Biochemist: The target is a thiamine-binding protein domain-containing protein from Desulfovibrionales: MNVLAELSIFPMDKGDSLAPYVARAVTIIQQSGLAYTFGPMSTVIEGRWDQVMDVVGRCQADLAADCDRILVYLRLDCRRGREDAIGSKVRSVEAELAGT

The starting binder is an antibody Fv, numbered sequentially along each chain: VH: QVQLQQSGPRLVRPSQTLSLTCAISGDSITSDWASWSWIRQSPSRGLEWLGRTFYRSRWKNEYAVSVKSRITVNPDTSRNQFTLQLNSVTPEDTALYYCARRGLGFDDRGFDYWGQGTLVTVSS VL: QSALTQPASVSGSPGQSITISCTGTSSDIGLFIQVTWYQQHPDKAPKVLLYYVNKRASGVSSRFSGSKSGNTASLTISGLQAEDQADYHCSSLKRGGKYVFGGGTKLTVL

In silico complex, binder last:
Amino acid sequence: MNVLAELSIFPMDKGDSLAPYVARAVTIIQQSGLAYTFGPMSTVIEGRWDQVMDVVGRCQADLAADCDRILVYLRLDCRRGREDAIGSKVRSVEAELAGT
Amino acid sequence: QVQLQQSGPRLVRPSQTLSLTCAISGDSITSDWASWSWIRQSPSRGLEWLGRTFYRSRWKNEYAVSVKSRITVNPDTSRNQFTLQLNSVTPEDTALYYCARRGLGFDDRGFDYWGQGTLVTVSS
Amino acid sequence: QSALTQPASVSGSPGQSITISCTGTSSDIGLFIQVTWYQQHPDKAPKVLLYYVNKRASGVSSRFSGSKSGNTASLTISGLQAEDQADYHCSSLKRGGKYVFGGGTKLTVL
Repeated sequence: MNVLAELSIFPMDKGDSLAPYVARAVTIIQQSGLAYTFGPMSTVIEGRWDQVMDVVGRCQADLAADCDRILVYLRLDCRRGREDAIGSKVRSVEAELAGT
Repeated sequence: QVQLQQSGPRLVRPSQTLSLTCAISGDSITSDWASWSWIRQSPSRGLEWLGRTFYRSRWKNEYAVSVKSRITVNPDTSRNQFTLQLNSVTPEDTALYYCARRGLGFDDRGFDYWGQGTLVTVSS
Repeated sequence: QSALTQPASVSGSPGQSITISCTGTSSDIGLFIQVTWYQQHPDKAPKVLLYYVNKRASGVSSRFSGSKSGNTASLTISGLQAEDQADYHCSSLKRGGKYVFGGGTKLTVL
């Protein structure tokens, strides 16, 4: 079963600049080898359930080392027999906009 | 017990390709909780990570910036091994070369299994 | 030209505690908790001592401990013993997903 995860993760105790903390999380996602797309509000990750949940857990554990309070927002779309969900969701909407 | 066994030539001439092989036993090169790296050691630069290959749905490769234009790391699933190719070598590539395993995700405890090392000399 | 800076050598007497520093930047040690320490005896491959800053590898004595503050990670060996005489290397994850090493520290037990 393929998992498409939308992740937003950041500390609540670090004031104005969150970019270094978001960069830590994105680097962990990149190193995991899972397909991902970094966006302005969230990062989308694709893989098996165990791989996706492991990456999310490692992002939280990394920030927990020096952050007292962390917000984790995670939305999951689980679908049997589907791969490349990131690309296909975008193409499906683009096709509807074009009328095909 | 995971074991890594290295093989390959110990003398390479400048401008040629350095090629080494690392055979894996006690684990599978297709394990999606492990990655397979080449690391070298020299007196002037110490330990230097060169690159890795690993399998998660497909084969992935990552290489150090310093060698990115010259390096290839290839898996061989039929023999359960992986290779290093470093093109256009110079005497600065003379080093003790190691292959090493590093876990992915929750299994990441650093480079926990190493080959025996191969001293490669680049000289005319 | 190692990415992480370690002292070239450190010495101590049996029973003493010693600390080996590893200084990086805000793009490696200052950013990540994937900091690993290796012990290397002559003519042998490195062996993991500590990972994730302060977690001991299997079979590693509690005499080995680690910490980090800012851009500097530290390895402390308490109750120094003759067999601790070796080279010690630090490593960190770096921004962009690569691994970097220190230049190594030779520990001499007097």

Where do they meet?

Structural biologist: On a mostly helical surface. VL faces target residues including Arg24, Thr27 and Asp62, while VH covers the target's Gly33 loop and the acidic patch at Asp50 and Asp54. Both chains reach target Gln31 and Arg58. All structures and binding outcomes here are computed, with no measurements behind them.

Biochemist: What does changing VL isoleucine 33 to asparagine do?

Structural biologist: Predicted affinity rises, and this becomes the reference. This CDR-L1 residue keeps its backbone hydrogen bond to target Asp62 and its packing against Ala65, but trades packing on Asp62 for a hydrogen bond to that residue's backbone. An amide probably suits this polar spot better, even though VH Asp108 loses its salt bridge to target Arg58.

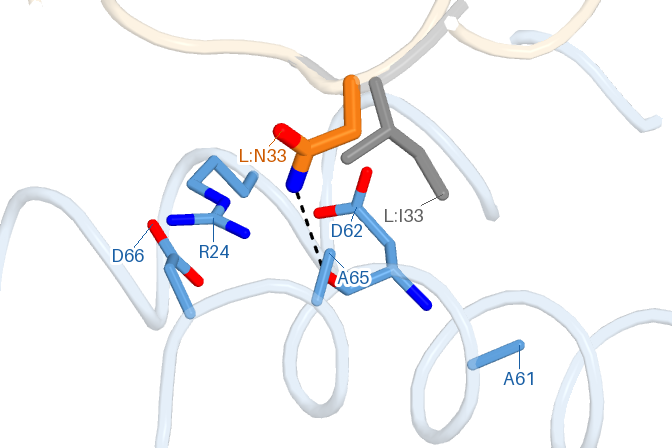
VL isoleucine 33 (gray) to asparagine (orange), with target Arg24, Asp62 and Ala65 in blue. Dashes in these pictures mark polar contacts in a single prediction; some don't hold up in repeat predictions, and the text doesn't count them.

Biochemist: And VH arginine 56 to tyrosine?

Structural biologist: Computed binding goes down sharply. The CDR-H2 arginine hydrogen-bonds to the backbone of target Ser32, and with tyrosine no reliable complex emerges. A rigid ring may be unable to replace that flexible donor.

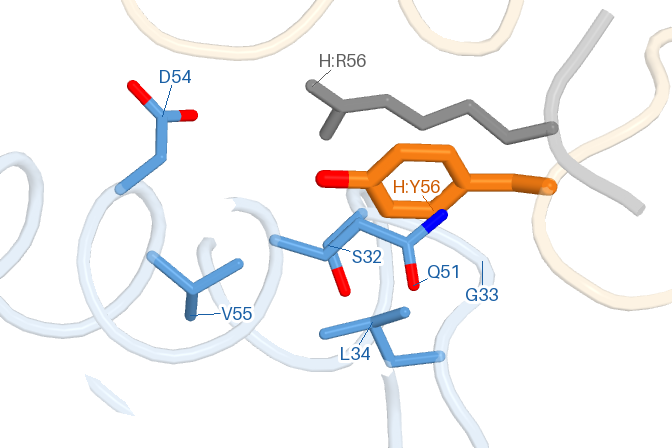
VH arginine 56 to tyrosine, near target Ser32, Gly33 and Gln51.

Biochemist: What about VH tryptophan 33 to lysine?

Structural biologist: That is predicted to be harmful. The CDR-H1 tryptophan lies against target Asp50, Gln51 and Asp54, whereas lysine holds no lasting contact, although VH Phe106 gains packing on target Asp54. Acidic as it is, this patch seems to prefer a broad ring to a positive charge.

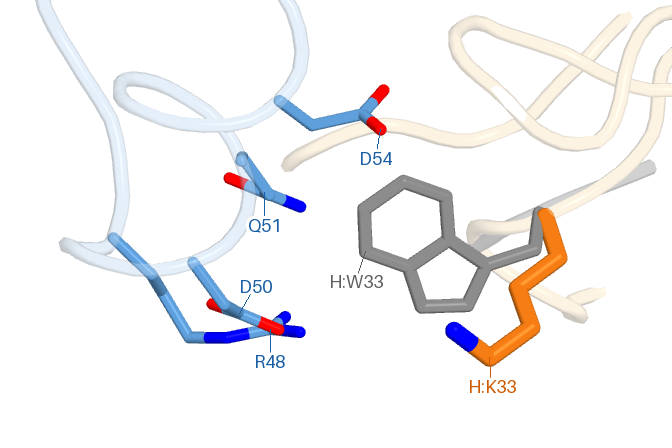
VH tryptophan 33 to lysine, beside target Asp50, Gln51 and Asp54.

Biochemist: How does VL leucine 31 to phenylalanine fare?

Structural biologist: Predicted binding is essentially unchanged, so the reference stays. Packing shifts from target Pro20 to Ala23, while the packing and backbone hydrogen bond with target Arg24 persist. VL Asn33 loses its bond to the target Asp62 backbone, but either hydrophobic side chain appears acceptable.

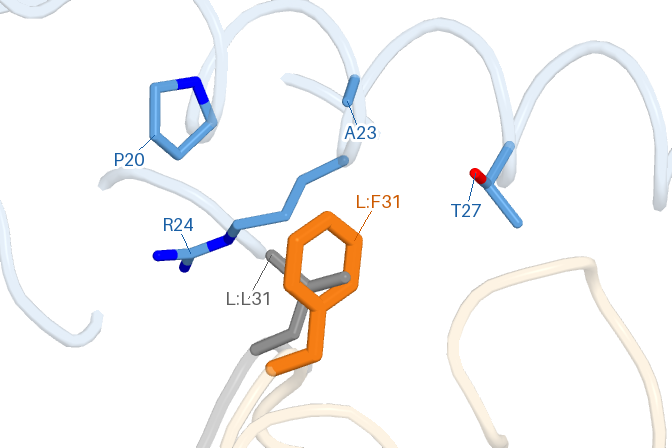
VL leucine 31 to phenylalanine, with target Pro20, Ala23 and Arg24.

Biochemist: Suppose a candidate combines VH arginine 56 to leucine, VH phenylalanine 106 to leucine and VL arginine 95 to glutamate?

Structural biologist: Predicted affinity falls steeply, and the Fv cannot be placed with confidence. Leucine cannot make VH Arg56's hydrogen bond, and VH Phe106's ring had covered target Gly57, Arg58 and Ala61. VL Arg95 only grazes target Ala23, but the three effects cannot be separated.

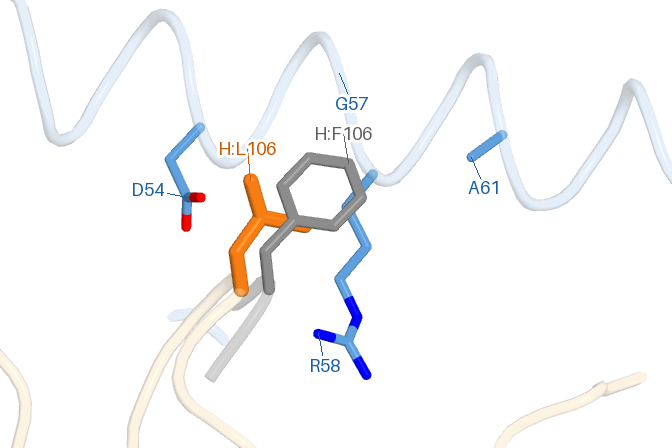
VH phenylalanine 106 to leucine, with target Gly57, Arg58 and Ala61.

Biochemist: VH tryptophan 33 to phenylalanine, with VL glutamine 34 to glutamate?

Structural biologist: Predicted binding is greatly reduced. The smaller ring only brushes target Asp50. Glutamate turns a marginal contact with target Arg58 into a salt bridge, but sits near the like charge of target Asp62. Lost packing and repulsion may both contribute, despite new packing of VL Tyr99 on target Gln31.

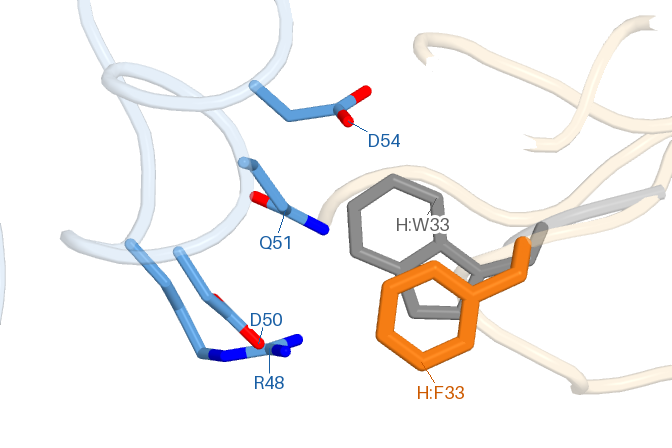
VH tryptophan 33 to phenylalanine, near target Asp50, Gln51 and Asp54.

Biochemist: What of VH aspartate 32 to serine, VH phenylalanine 54 to isoleucine and VL asparagine 33 to valine?

Structural biologist: Together they are predicted to be very harmful, leaving no dependable pose. Serine cannot keep the salt bridge to target Arg48, valine has no amide for target Asp62, and the ring on target Gly33 is replaced. Any of these could matter.

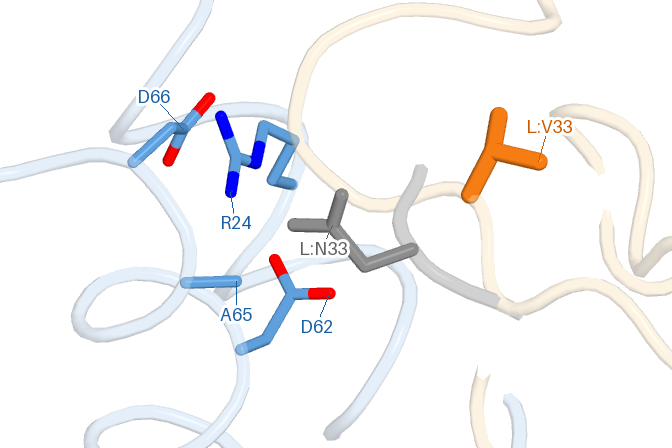
VL asparagine 33 to valine, laid onto the reference pose beside target Asp62 and Ala65.

Biochemist: And VH arginine 52 to serine plus VL glutamine 34 to tyrosine?

Structural biologist: Computed binding goes down. Tyrosine packs against target Ile28 and Arg58, which glutamine hardly reaches, and hydrogen-bonds to that arginine. Serine, however, loses the bond to the target Gln31 backbone, which may outweigh those gains.

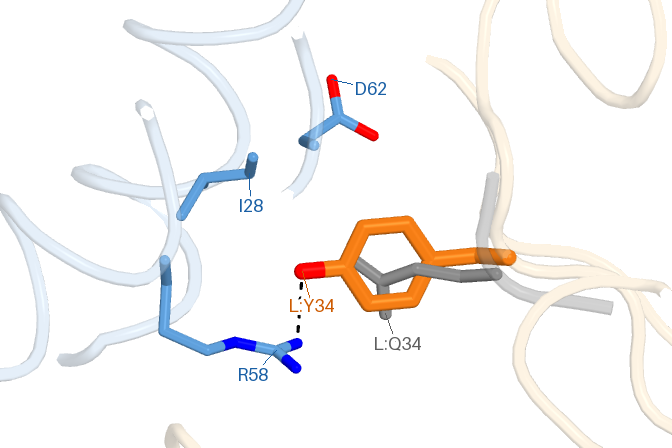
VL glutamine 34 to tyrosine, with target Ile28, Arg58 and Asp62.

Biochemist: How about VH phenylalanine 106 to glutamate, VL tyrosine 52 to glutamate and VL glycine 96 to tyrosine?

Structural biologist: Predicted affinity falls. VH Glu106 keeps the backbone hydrogen bond to target Asp54, but loses the ring's packing and brings like charges together. VL Glu52 swaps tyrosine's packing and hydrogen bonds for a salt bridge with target Arg58, and VL Tyr96 merely skims target Thr27 and Gln30. The new charge pair apparently cannot cover the losses.

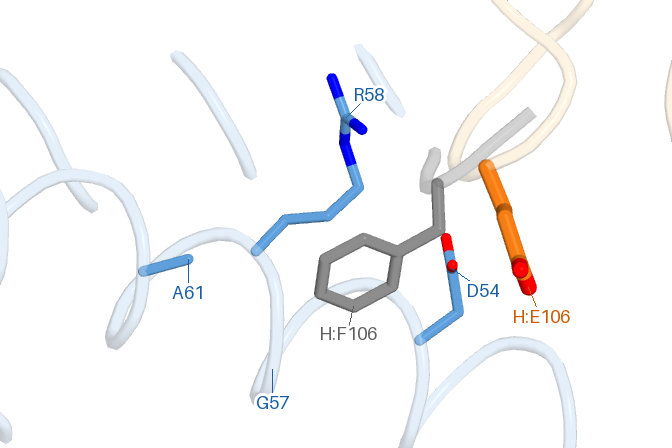
VH phenylalanine 106 to glutamate, near target Asp54 and Arg58.

Biochemist: VH arginine 52 to leucine, with VH leucine 104 to histidine?

Structural biologist: Predicted binding is strongly reduced, with no trustworthy arrangement to inspect. The arginine that bonds to the target Gln31 backbone is again missing. VH Leu104 has little contact to lose, though histidine could bring its own penalty.

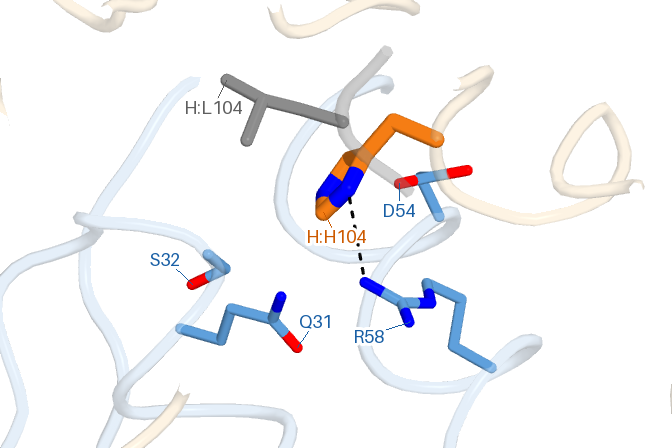
VH leucine 104 to histidine, with target Gln31 and Ser32.

Biochemist: What follows from VH arginine 56 to threonine and VL leucine 93 to glycine?

Structural biologist: Computed binding goes far down, and the pose becomes uncertain. Threonine is probably too short to reach the target Ser32 backbone, and glycine removes the side chain resting on target Thr27 and Gln31.

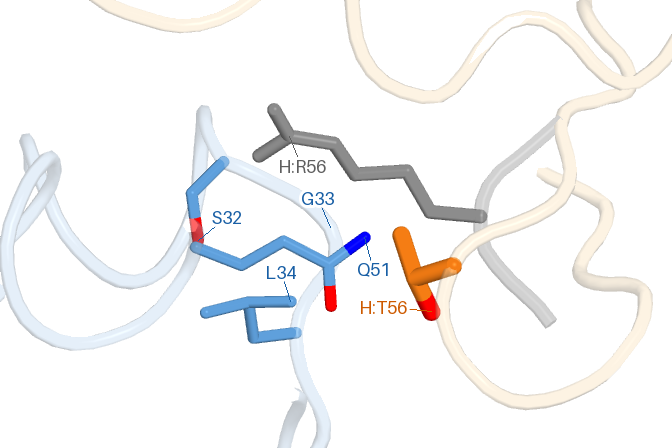
VH arginine 56 to threonine, beside target Ser32, Gly33 and Leu34.

Biochemist: And VL asparagine 33 to tryptophan with VL leucine 93 to arginine?

Structural biologist: This pair is predicted to be severely harmful and yields no convincing complex. Tryptophan may be too bulky beside target Asp62, and arginine may fit poorly where leucine meets target Thr27 and Gln31.

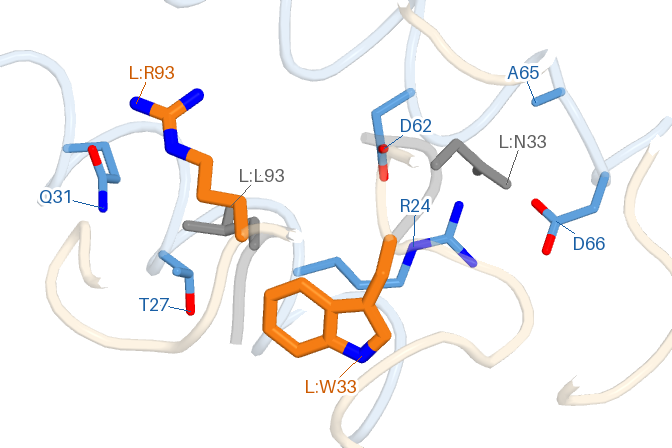
VL asparagine 33 to tryptophan and leucine 93 to arginine, laid onto the reference pose near target Thr27, Gln31 and Asp62.

Biochemist: What about VH phenylalanine 54 to leucine and VH leucine 104 to isoleucine?

Structural biologist: Predicted binding is improved, and both join the reference. VH Leu54 still rests on target Gly33, while VH Ile104 packs against target Ser32, where leucine only brushed neighbouring Gln31. VH Arg56 gains packing on target Gly33 and Leu34, and VL Asn33 gains a hydrogen bond to target Asp62 while leaving Ala65. The pair may seat the loop more snugly, but neither earns the credit alone.

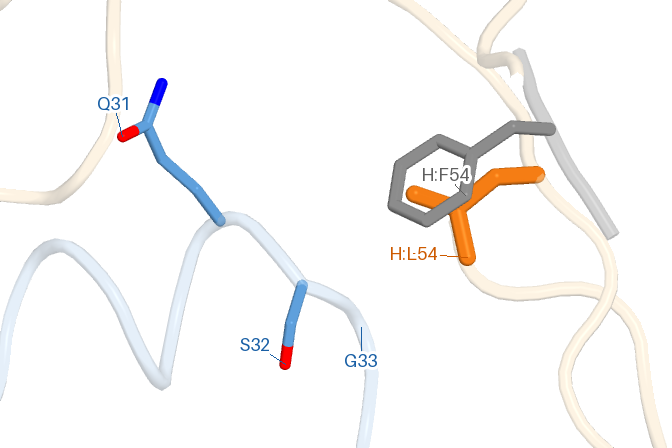
VH phenylalanine 54 to leucine, with target Gln31, Ser32 and Gly33.

Biochemist: Then VH serine 57 to asparagine, VL leucine 93 to phenylalanine and VL tyrosine 99 to histidine?

Structural biologist: Computed binding goes up, making this candidate the reference. VL Phe93 keeps the packing on target Thr27 and Gln31, and VH Arg52 gains packing on that glutamine. Yet VL His99 loses tyrosine's hydrogen bond to it, VL Gly96 loses one to target Gln30, and VH position 57 stays peripheral. The contacts do not clearly explain the gain.

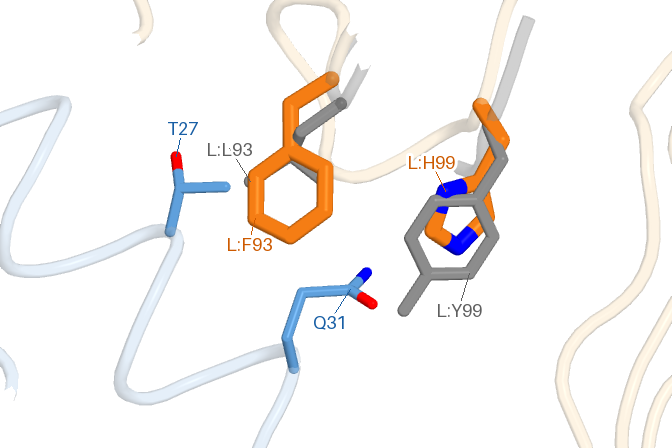
VL leucine 93 to phenylalanine and tyrosine 99 to histidine, with target Thr27 and Gln31.

Biochemist: What if VL asparagine 33 goes back to isoleucine?

Structural biologist: Predicted affinity falls sharply, and no pose is secure. Isoleucine cannot supply the amide's hydrogen bonds to target Asp62, which supports their importance. The starting design docks with isoleucine here, so the penalty seems to depend on the other substitutions.

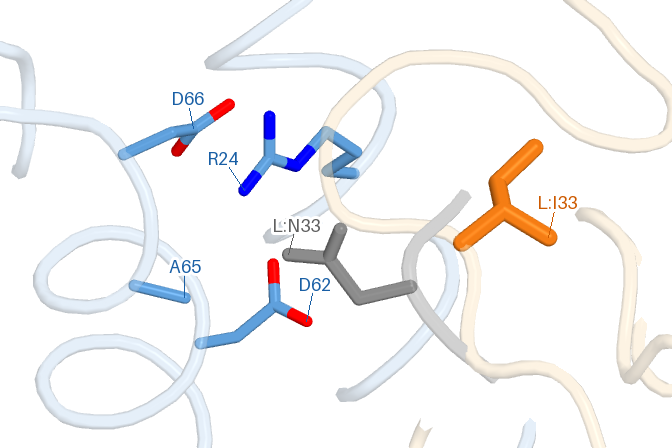
VL asparagine 33 to isoleucine, laid onto the reference pose near target Asp62 and Ala65.

Biochemist: And VL phenylalanine 93 to proline?

Structural biologist: Predicted binding is much reduced, without a reliable pose. Proline removes the ring lying on target Thr27 and Gln31 and may also distort CDR-L3.

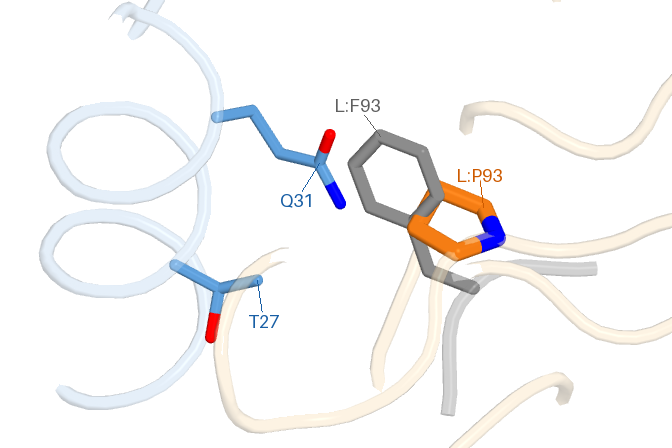
VL phenylalanine 93 to proline, beside target Thr27 and Gln31.

Biochemist: Which candidate ranks highest overall?

Structural biologist: The one with VH Leu54, Asn57 and Ile104 and VL Asn33, Phe93 and His99, whose predicted binding is far better than the start's: VH: QVQLQQSGPRLVRPSQTLSLTCAISGDSITSDWASWSWIRQSPSRGLEWLGRTLYRNRWKNEYAVSVKSRITVNPDTSRNQFTLQLNSVTPEDTALYYCARRGIGFDDRGFDYWGQGTLVTVSS VL: QSALTQPASVSGSPGQSITISCTGTSSDIGLFNQVTWYQQHPDKAPKVLLYYVNKRASGVSSRFSGSKSGNTASLTISGLQAEDQADYHCSSFKRGGKHVFGGGTKLTVL

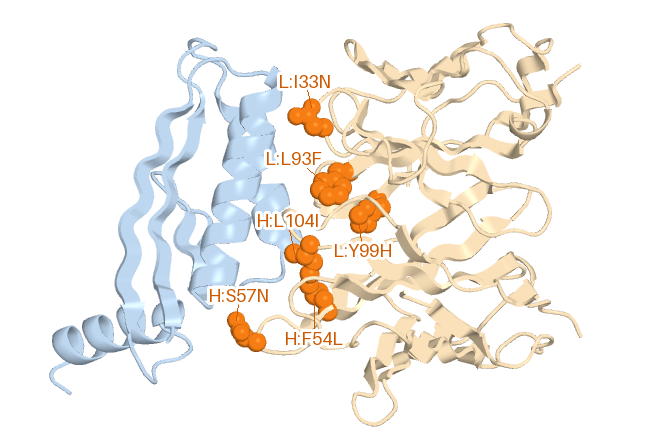
The final complex, with the target pale blue, the binder pale orange and side chains that differ from the start as orange spheres.

Biochemist: So what does this target want from a binder?

Structural biologist: The predictions favor a small amide at VL 33 for target Asp62, tryptophan at VH 33 across the acidic patch, and arginine at VH 56, and probably VH 52, for the target backbone at Ser32 and Gln31. They also favor hydrophobic packing from VL 93, while VL 31 takes leucine or phenylalanine. Combined substitutions suggest, less firmly, aspartate at VH 32, a ring at VH 106 and aliphatic side chains at VH 54 and 104.

They disfavor replacing those arginines, hydrophobic residues at VL 33, proline or perhaps glycine at VL 93, and glutamates close to target Asp54 or Asp62, even when a salbridge to target Arg58 forms in the same design.